The starting design is a nanobody that sits against the Bacillota flagellar protein FlbD mainly through its CDR2 and CDR3 loops.

Target: MITVHRLNGEEFLINPHLIEIIEAAPDTTISLVTGRKLIVKTPVPDIIAQIIEYRRLIGNRNFSEYEGTNKV

Starting design: QVQLVESGGGSVQAGGSLRLSCAASGNISILLVLGWFRQGPGKEREGVASIIRELDYEYYTDSVKGRFTISQDNAKNTIYLQMNSLKPEDTAMYFCAGAKKFYIDMMRPEHWDYWGRGTQVTVSS

Here is the predicted structure of the unmutated complex.
Amino acid sequence: MITVHRLNGEEFLINPHLIEIIEAAPDTTISLVTGRKLIVKTPVPDIIAQIIEYRRLIGNRNFSEYEGTNKV
Amino acid sequence: QVQLVESGGGSVQAGGSLRLSCAASGNISILLVLGWFRQGPGKEREGVASIIRELDYEYYTDSVKGRFTISQDNAKNTIYLQMNSLKPEDTAMYFCAGAKKFYIDMMRPEHWDYWGRGTQVTVSS
């Protein structure tokens, strides 16, 4: 799970498997594969770092497609 | 506006090494990711390596893992591709690229916003 903060500072969690695109414009915008967009104040590099760490911790046991292909 | 200029291409025999450089200039603060693509004769452009600028985090395509190393020098706004143990199949035009957005699949050329003109690498057997 990825930890982010709403613009009001409220913490919430995102399932990293739902994330498709992350950008700053100017607030951090997370585009989900469902078509939903989330606006958060968490900086883009922090979110990417959490995704990278999440992928490392899982060790590809349940995401073999993800390991070899960088699929969404 | 962002400009990317590659250098360091050339001809080398199999087993040899080359180091490519890509200097970025202009409004480079908007770039999240820098990377290298290549296009061989009669082939589609493919991702080689990428680096997430603020994290110094590197990705590689499987065919170059262990042989190629991407790096960056933030003071010079330059990325490098150290290519070791070169093979004839590495022969291609190598392109530097930059992206404003992070996509989970960064190895697709359509996800990149800025491109250099390319530098030729030729590996003879």

Numbering is sequential along each chain, without an antibody scheme. In CDR2, binder E54, L55 and Y57 rest on a target helix spanning P45 to I52. CDR3 follows the target strand from E20 to E23, where binder K101 forms a salt bridge with E23. Every structure and outcome here is computed, and none has been confirmed by experiment.

## Step 1: F102 and M107

Q: Binder F102 packs against target I22 and I48 and shares a backbone hydrogen bond with I22, while M107 has no steady contact. What do F102->Q and M107->A do together?

A: The modelled interface deteriorates sharply, and no reliable pose emerges. This step cannot separate the two swaps.

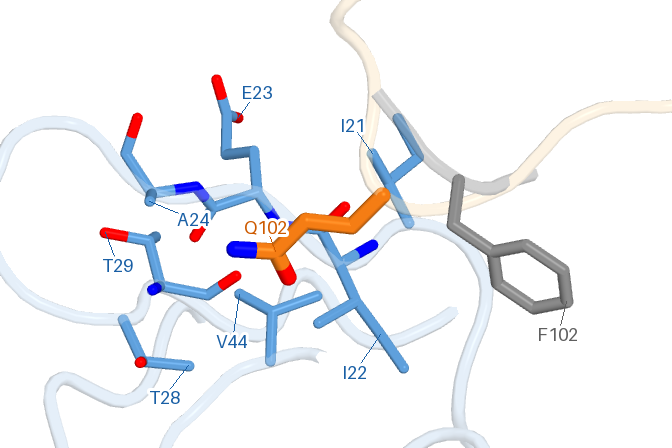
F102->Q is overlaid on the earlier pose near target I21, I22 and V44, with the old side chain gray, the new one orange and target residues blue. Dashes in these pictures mark polar contacts in a single prediction; the text follows the consensus of the predictions, so the two can differ.

## Step 2: F102

Q: What happens with F102->Q alone, replacing the ring against target I22 and I48?

A: The variant is far inferior by the score, again without a dependable pose. This swap suffices for the loss, probably because a polar amide cannot replace a ring between greasy side chains.

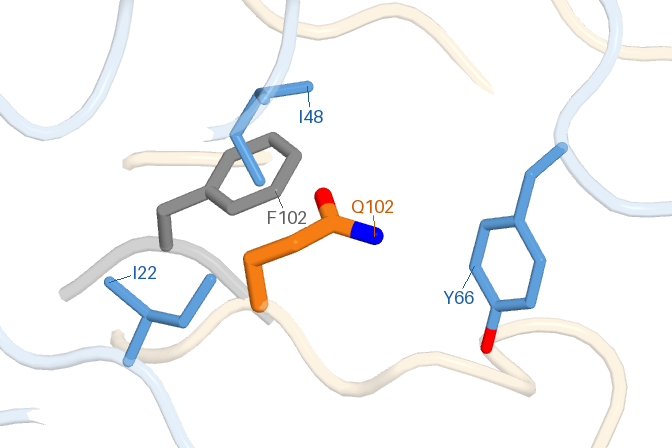
F102->Q is shown with target I22, I48 and Y66.

## Step 3: I104

Q: Binder I104 touches target E20 and Y66, with a backbone hydrogen bond to E20. How does I104->M fare?

A: Predicted affinity increases, and this becomes the working design. In a shifted pose, methionine keeps the E20 contacts and trades Y66 for target I19 and I51. Its longer, flexible chain probably reaches this hydrophobic patch more easily.

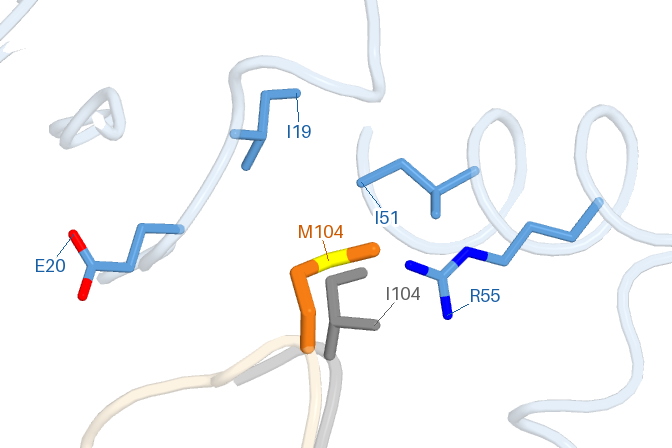
I104->M is shown with target I19, E20, I51 and R55, the old binder overlaid on the new pose.

## Step 4: Y103

Q: Binder Y103 lies against target I21. What follows from Y103->I?

A: The variant is predicted to bind more weakly. Isoleucine only grazes target E20, and as the pose moves, binder H111 picks up I21 while L55 loses target P45. A flat ring may cover I21 better than a branched chain.

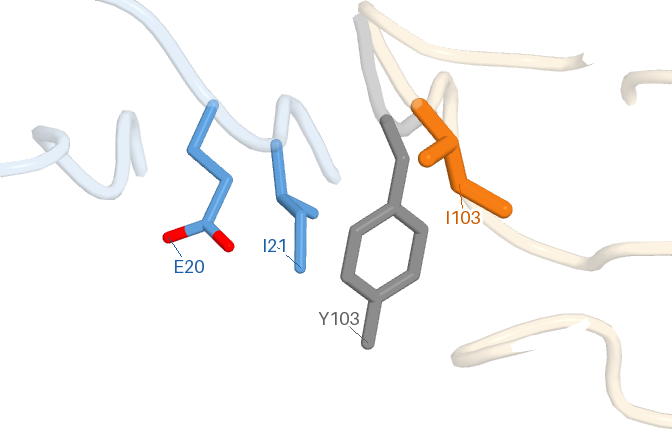
Y103->I is shown with target E20 and I21.

## Step 5: Y57

Q: Binder Y57 rests on target I52. What does Y57->K bring?

A: Predicted affinity is about unchanged, and the swap is not kept. Lysine touches target I52 and E67 in an altered pose, but lies near the target's positive R56. Gain and repulsion may cancel.

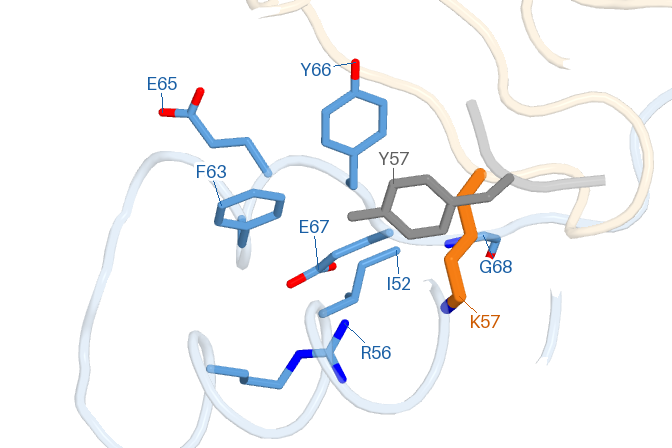
Y57->K is shown with target I52, R56 and E67.

## Step 6: E58

Q: Binder E58 has no steady contact with the target. Does E58->P matter?

A: The modelled interface improves, and P58 joins the working design. The pose shifts, but proline makes no steady contact either, so contacts do not explain the gain. It might stiffen the end of CDR2 or remove an unhelpful charge.

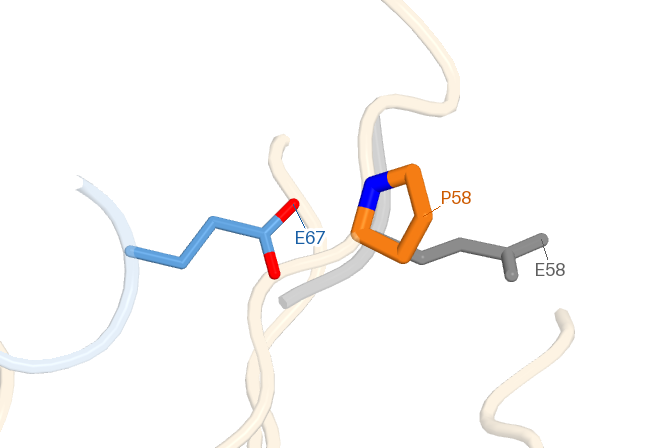
E58->P is shown with target E67.

## Step 7: L55

Q: Binder L55 nestles against target P45, I48 and A49. What comes of L55->R?

A: Predicted affinity decreases greatly. Arginine keeps P45 and forms a salt bridge with target D46, but gives up I48 and A49. In the new pose, binder Y57 reaches A49 and E54 loses P45. The salt bridge apparently cannot repay the lost hydrophobic packing.

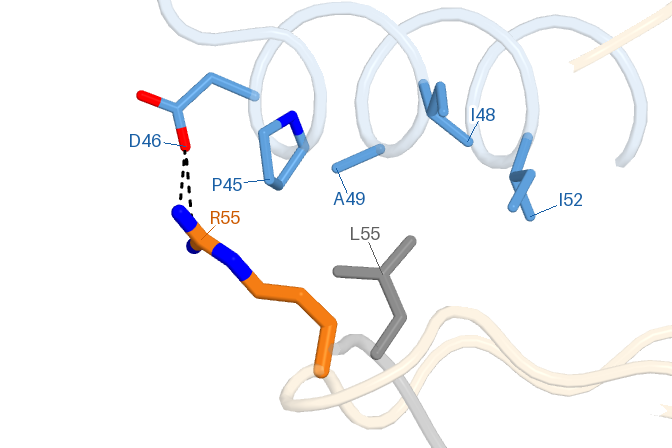
L55->R is shown with target P45, D46, I48 and A49.

## Step 8: L55 and Y57

Q: Binder L55 covers target P45, I48 and A49, and Y57 now touches target I52 and F63. How do L55->V and Y57->H fare together?

A: The pair is inferior by the score. The pose moves, with valine retaining only P45 and histidine only I52. Valine may be too short to span the patch, though either swap could contribute.

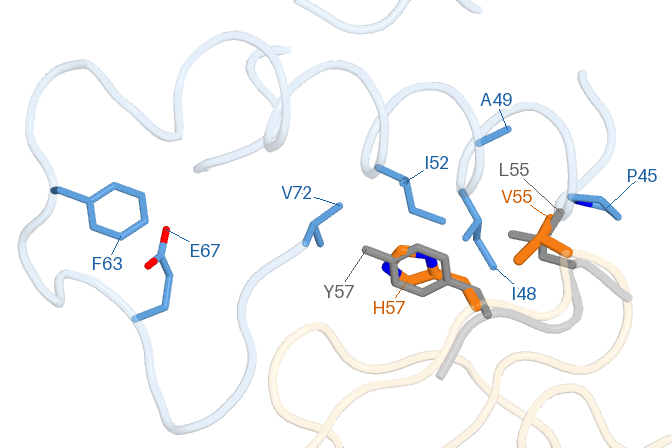
L55->V and Y57->H are shown with target P45, I48, A49, I52 and F63.

## Step 9: Y57 and D105

Q: Binder Y57 meets target I52 and F63, while D105 meets target N70 and K71. What do Y57->L and D105->P do?

A: The modelled interface deteriorates. Leucine keeps only I52, and proline just brushes target E65. Binder Y59, F102 and M106 gain target Y66, while M104 loses its packing on target I19 and E20. Proline may distort CDR3, but neither swap is isolated.

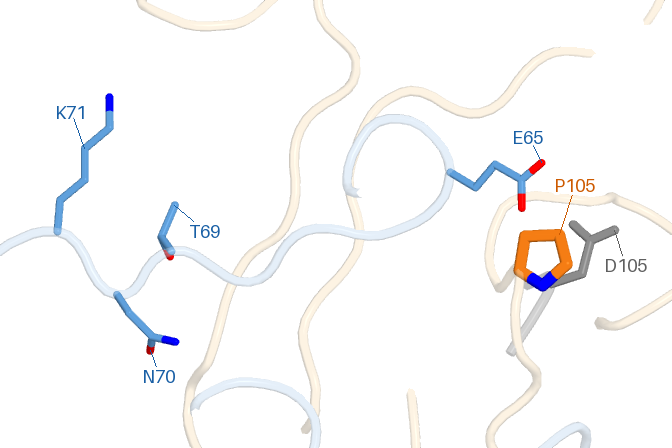
D105->P is shown with target E65, N70 and K71.

## Step 10: I52 and Y103

Q: The binder's own I52, in CDR2, touches target I48, and Y103 touches target I21. What is the effect of I52->F with Y103->H?

A: This variant is predicted to bind more tightly, and both swaps enter the working design. The pose adjusts, with phenylalanine spreading over target V44, P45 and I48 and histidine keeping a ring on I21. Broader hydrophobic coverage could help, but the credit belongs to the pair.

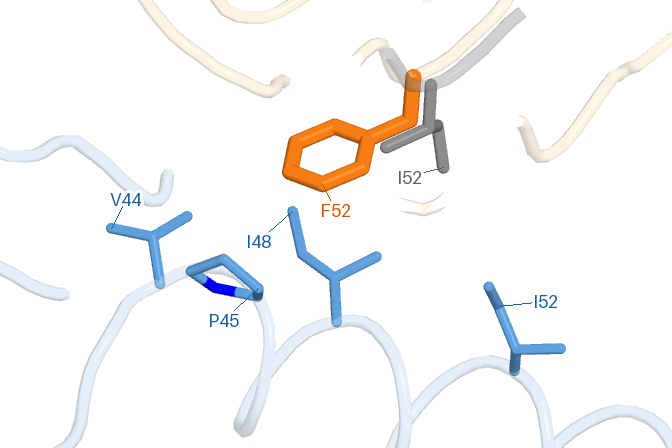
Binder I52->F is shown with target V44, P45 and I48.

## Step 11: Y57

Q: With binder Y57 resting on target I52, what does Y57->H do alone?

A: The two designs are about level by the score, so tyrosine stays. Histidine preserves the contact. This hints that valine caused the loss in step 8, although the background has since changed.

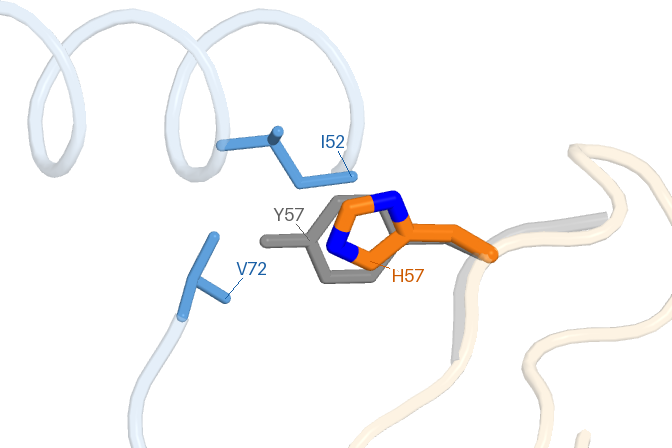
Y57->H is shown with target I52 and V72, the old binder overlaid on the new pose.

## Step 12: Y57

Q: How does Y57->M fare at that same contact with target I52?

A: Predicted affinity decreases. The pose shifts, yet methionine still touches I52, as lysine and histidine did without penalty. The contacts leave this difference unexplained.

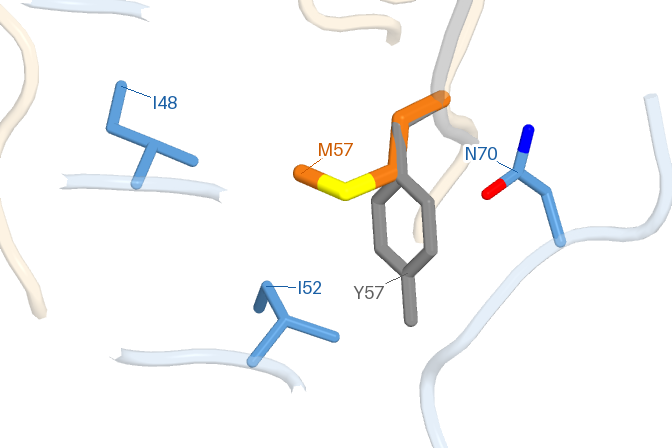
Y57->M is shown with target I48, I52 and N70, the old binder overlaid on the new pose.

## Step 13: F52

Q: Binder F52 covers target V44, P45 and I48. What follows from F52->V?

A: The modelled interface holds about steady, and F52 remains. Valine touches only I48, while a shift brings binder H103 against target E20. The large ring seems dispensable, so its wider coverage may not explain step 10.

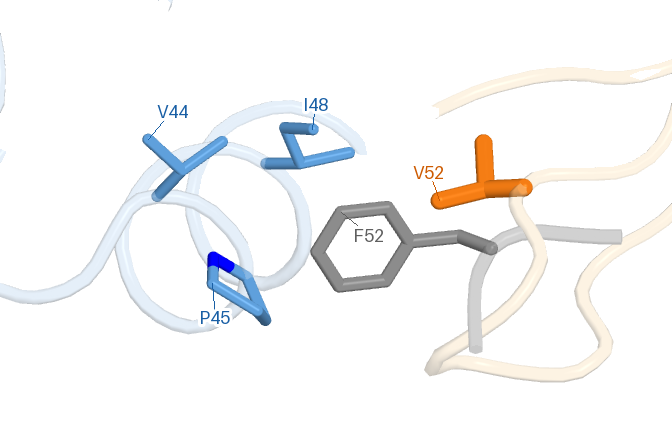
F52->V is shown with target V44, P45 and I48.

## Step 14: E54

Q: Binder E54 leans on target P45. What does E54->V do?

A: The variant is predicted to bind more weakly. Valine still touches P45, so the contacts offer no clear reason.

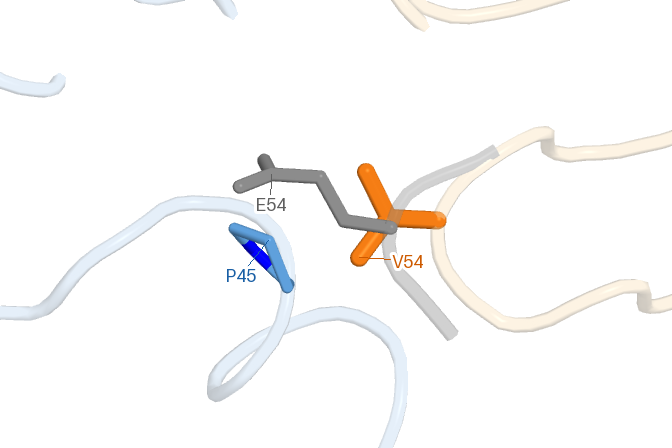
E54->V is shown with target P45.

## Step 15: M106

Q: Binder M106, in CDR3, has no lasting target contact. Does M106->N matter?

A: Predicted affinity stays about the same, and the swap is left behind. Despite a shifted pose, asparagine also makes no steady contact, which probably explains the tolerance.

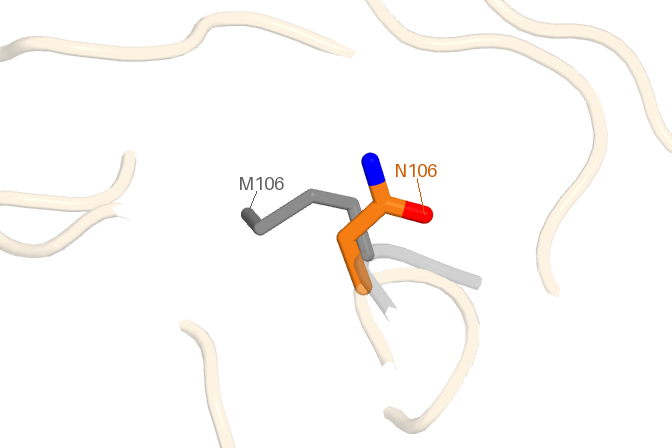
M106->N is shown with no target residue close enough to draw.

## Step 16: E54 and Y57

Q: Binder E54 touches target P45, and Y57 touches target I52. What do E54->A and Y57->H do together?

A: The pair is comparable by the score and is not adopted. Both contacts persist. Glutamate's charge therefore seems unnecessary, and valine's earlier penalty may reflect its branched shape.

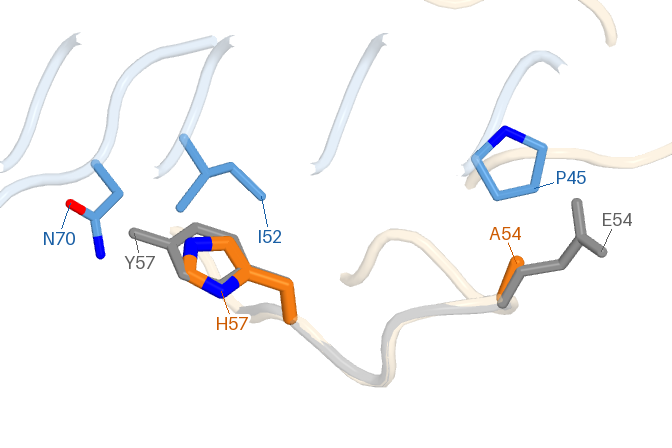
E54->A and Y57->H are shown with target P45, I52 and N70, the old binder overlaid on the new pose.

## Step 17: M104

Q: Binder M104 now packs against target I19, E20, I51 and V72, with backbone hydrogen bonds to target E20 and R55. What comes of M104->K?

A: The modelled interface deteriorates. Lysine retains only the E20 contacts. Although similar in length to methionine, it carries a charge that probably suits neither the hydrophobic patch nor the target's nearby R55.

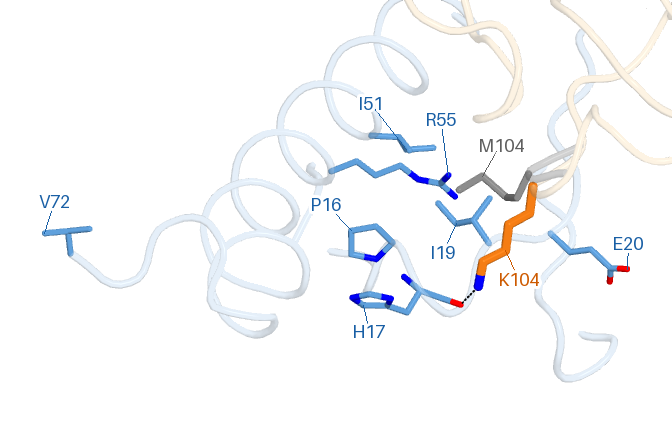
M104->K is shown with target I19, E20, I51, R55 and V72.

## What FlbD wants from a binder

The best design is the working design from step 10, carrying I52->F, E58->P, Y103->H and I104->M. It is far superior to the start by the score, and its predicted interface is moderately confident.

Final design: QVQLVESGGGSVQAGGSLRLSCAASGNISILLVLGWFRQGPGKEREGVASIFRELDYPYYTDSVKGRFTISQDNAKNTIYLQMNSLKPEDTAMYFCAGAKKFHMDMMRPEHWDYWGRGTQVTVSS

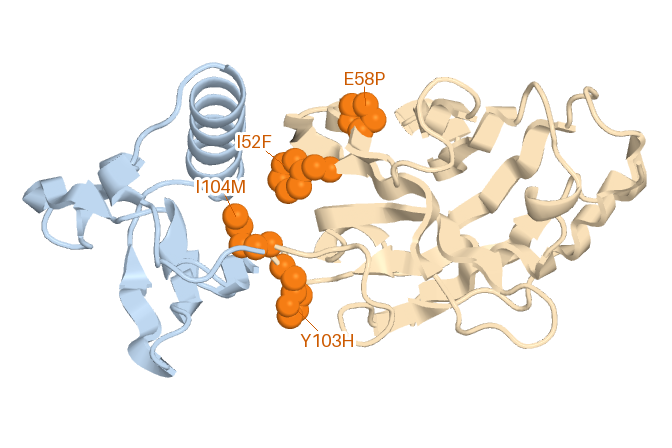
The whole final complex shows the target in pale blue, the binder in pale orange and side chains that differ from the start as orange spheres.

The predictions favor hydrophobic anchors at three binder positions: F102 against target I22 and I48, L55 across target P45, I48 and A49, and a flexible M104 reaching target I19 and I51. They also favor a ring at binder 103 over target I21, and proline at binder 58. The best design retains CDR3's backbone hydrogen bonds to target E20 and I22, along with K101's untested salt bridge to target E23.

There appears to be more freedom at binder 52, 54, 57 and 106, though valine at 54 and methionine at 57 are disfavored. Above all, the predictions argue against polar or charged replacements for the three anchors, even when a new salt bridge forms.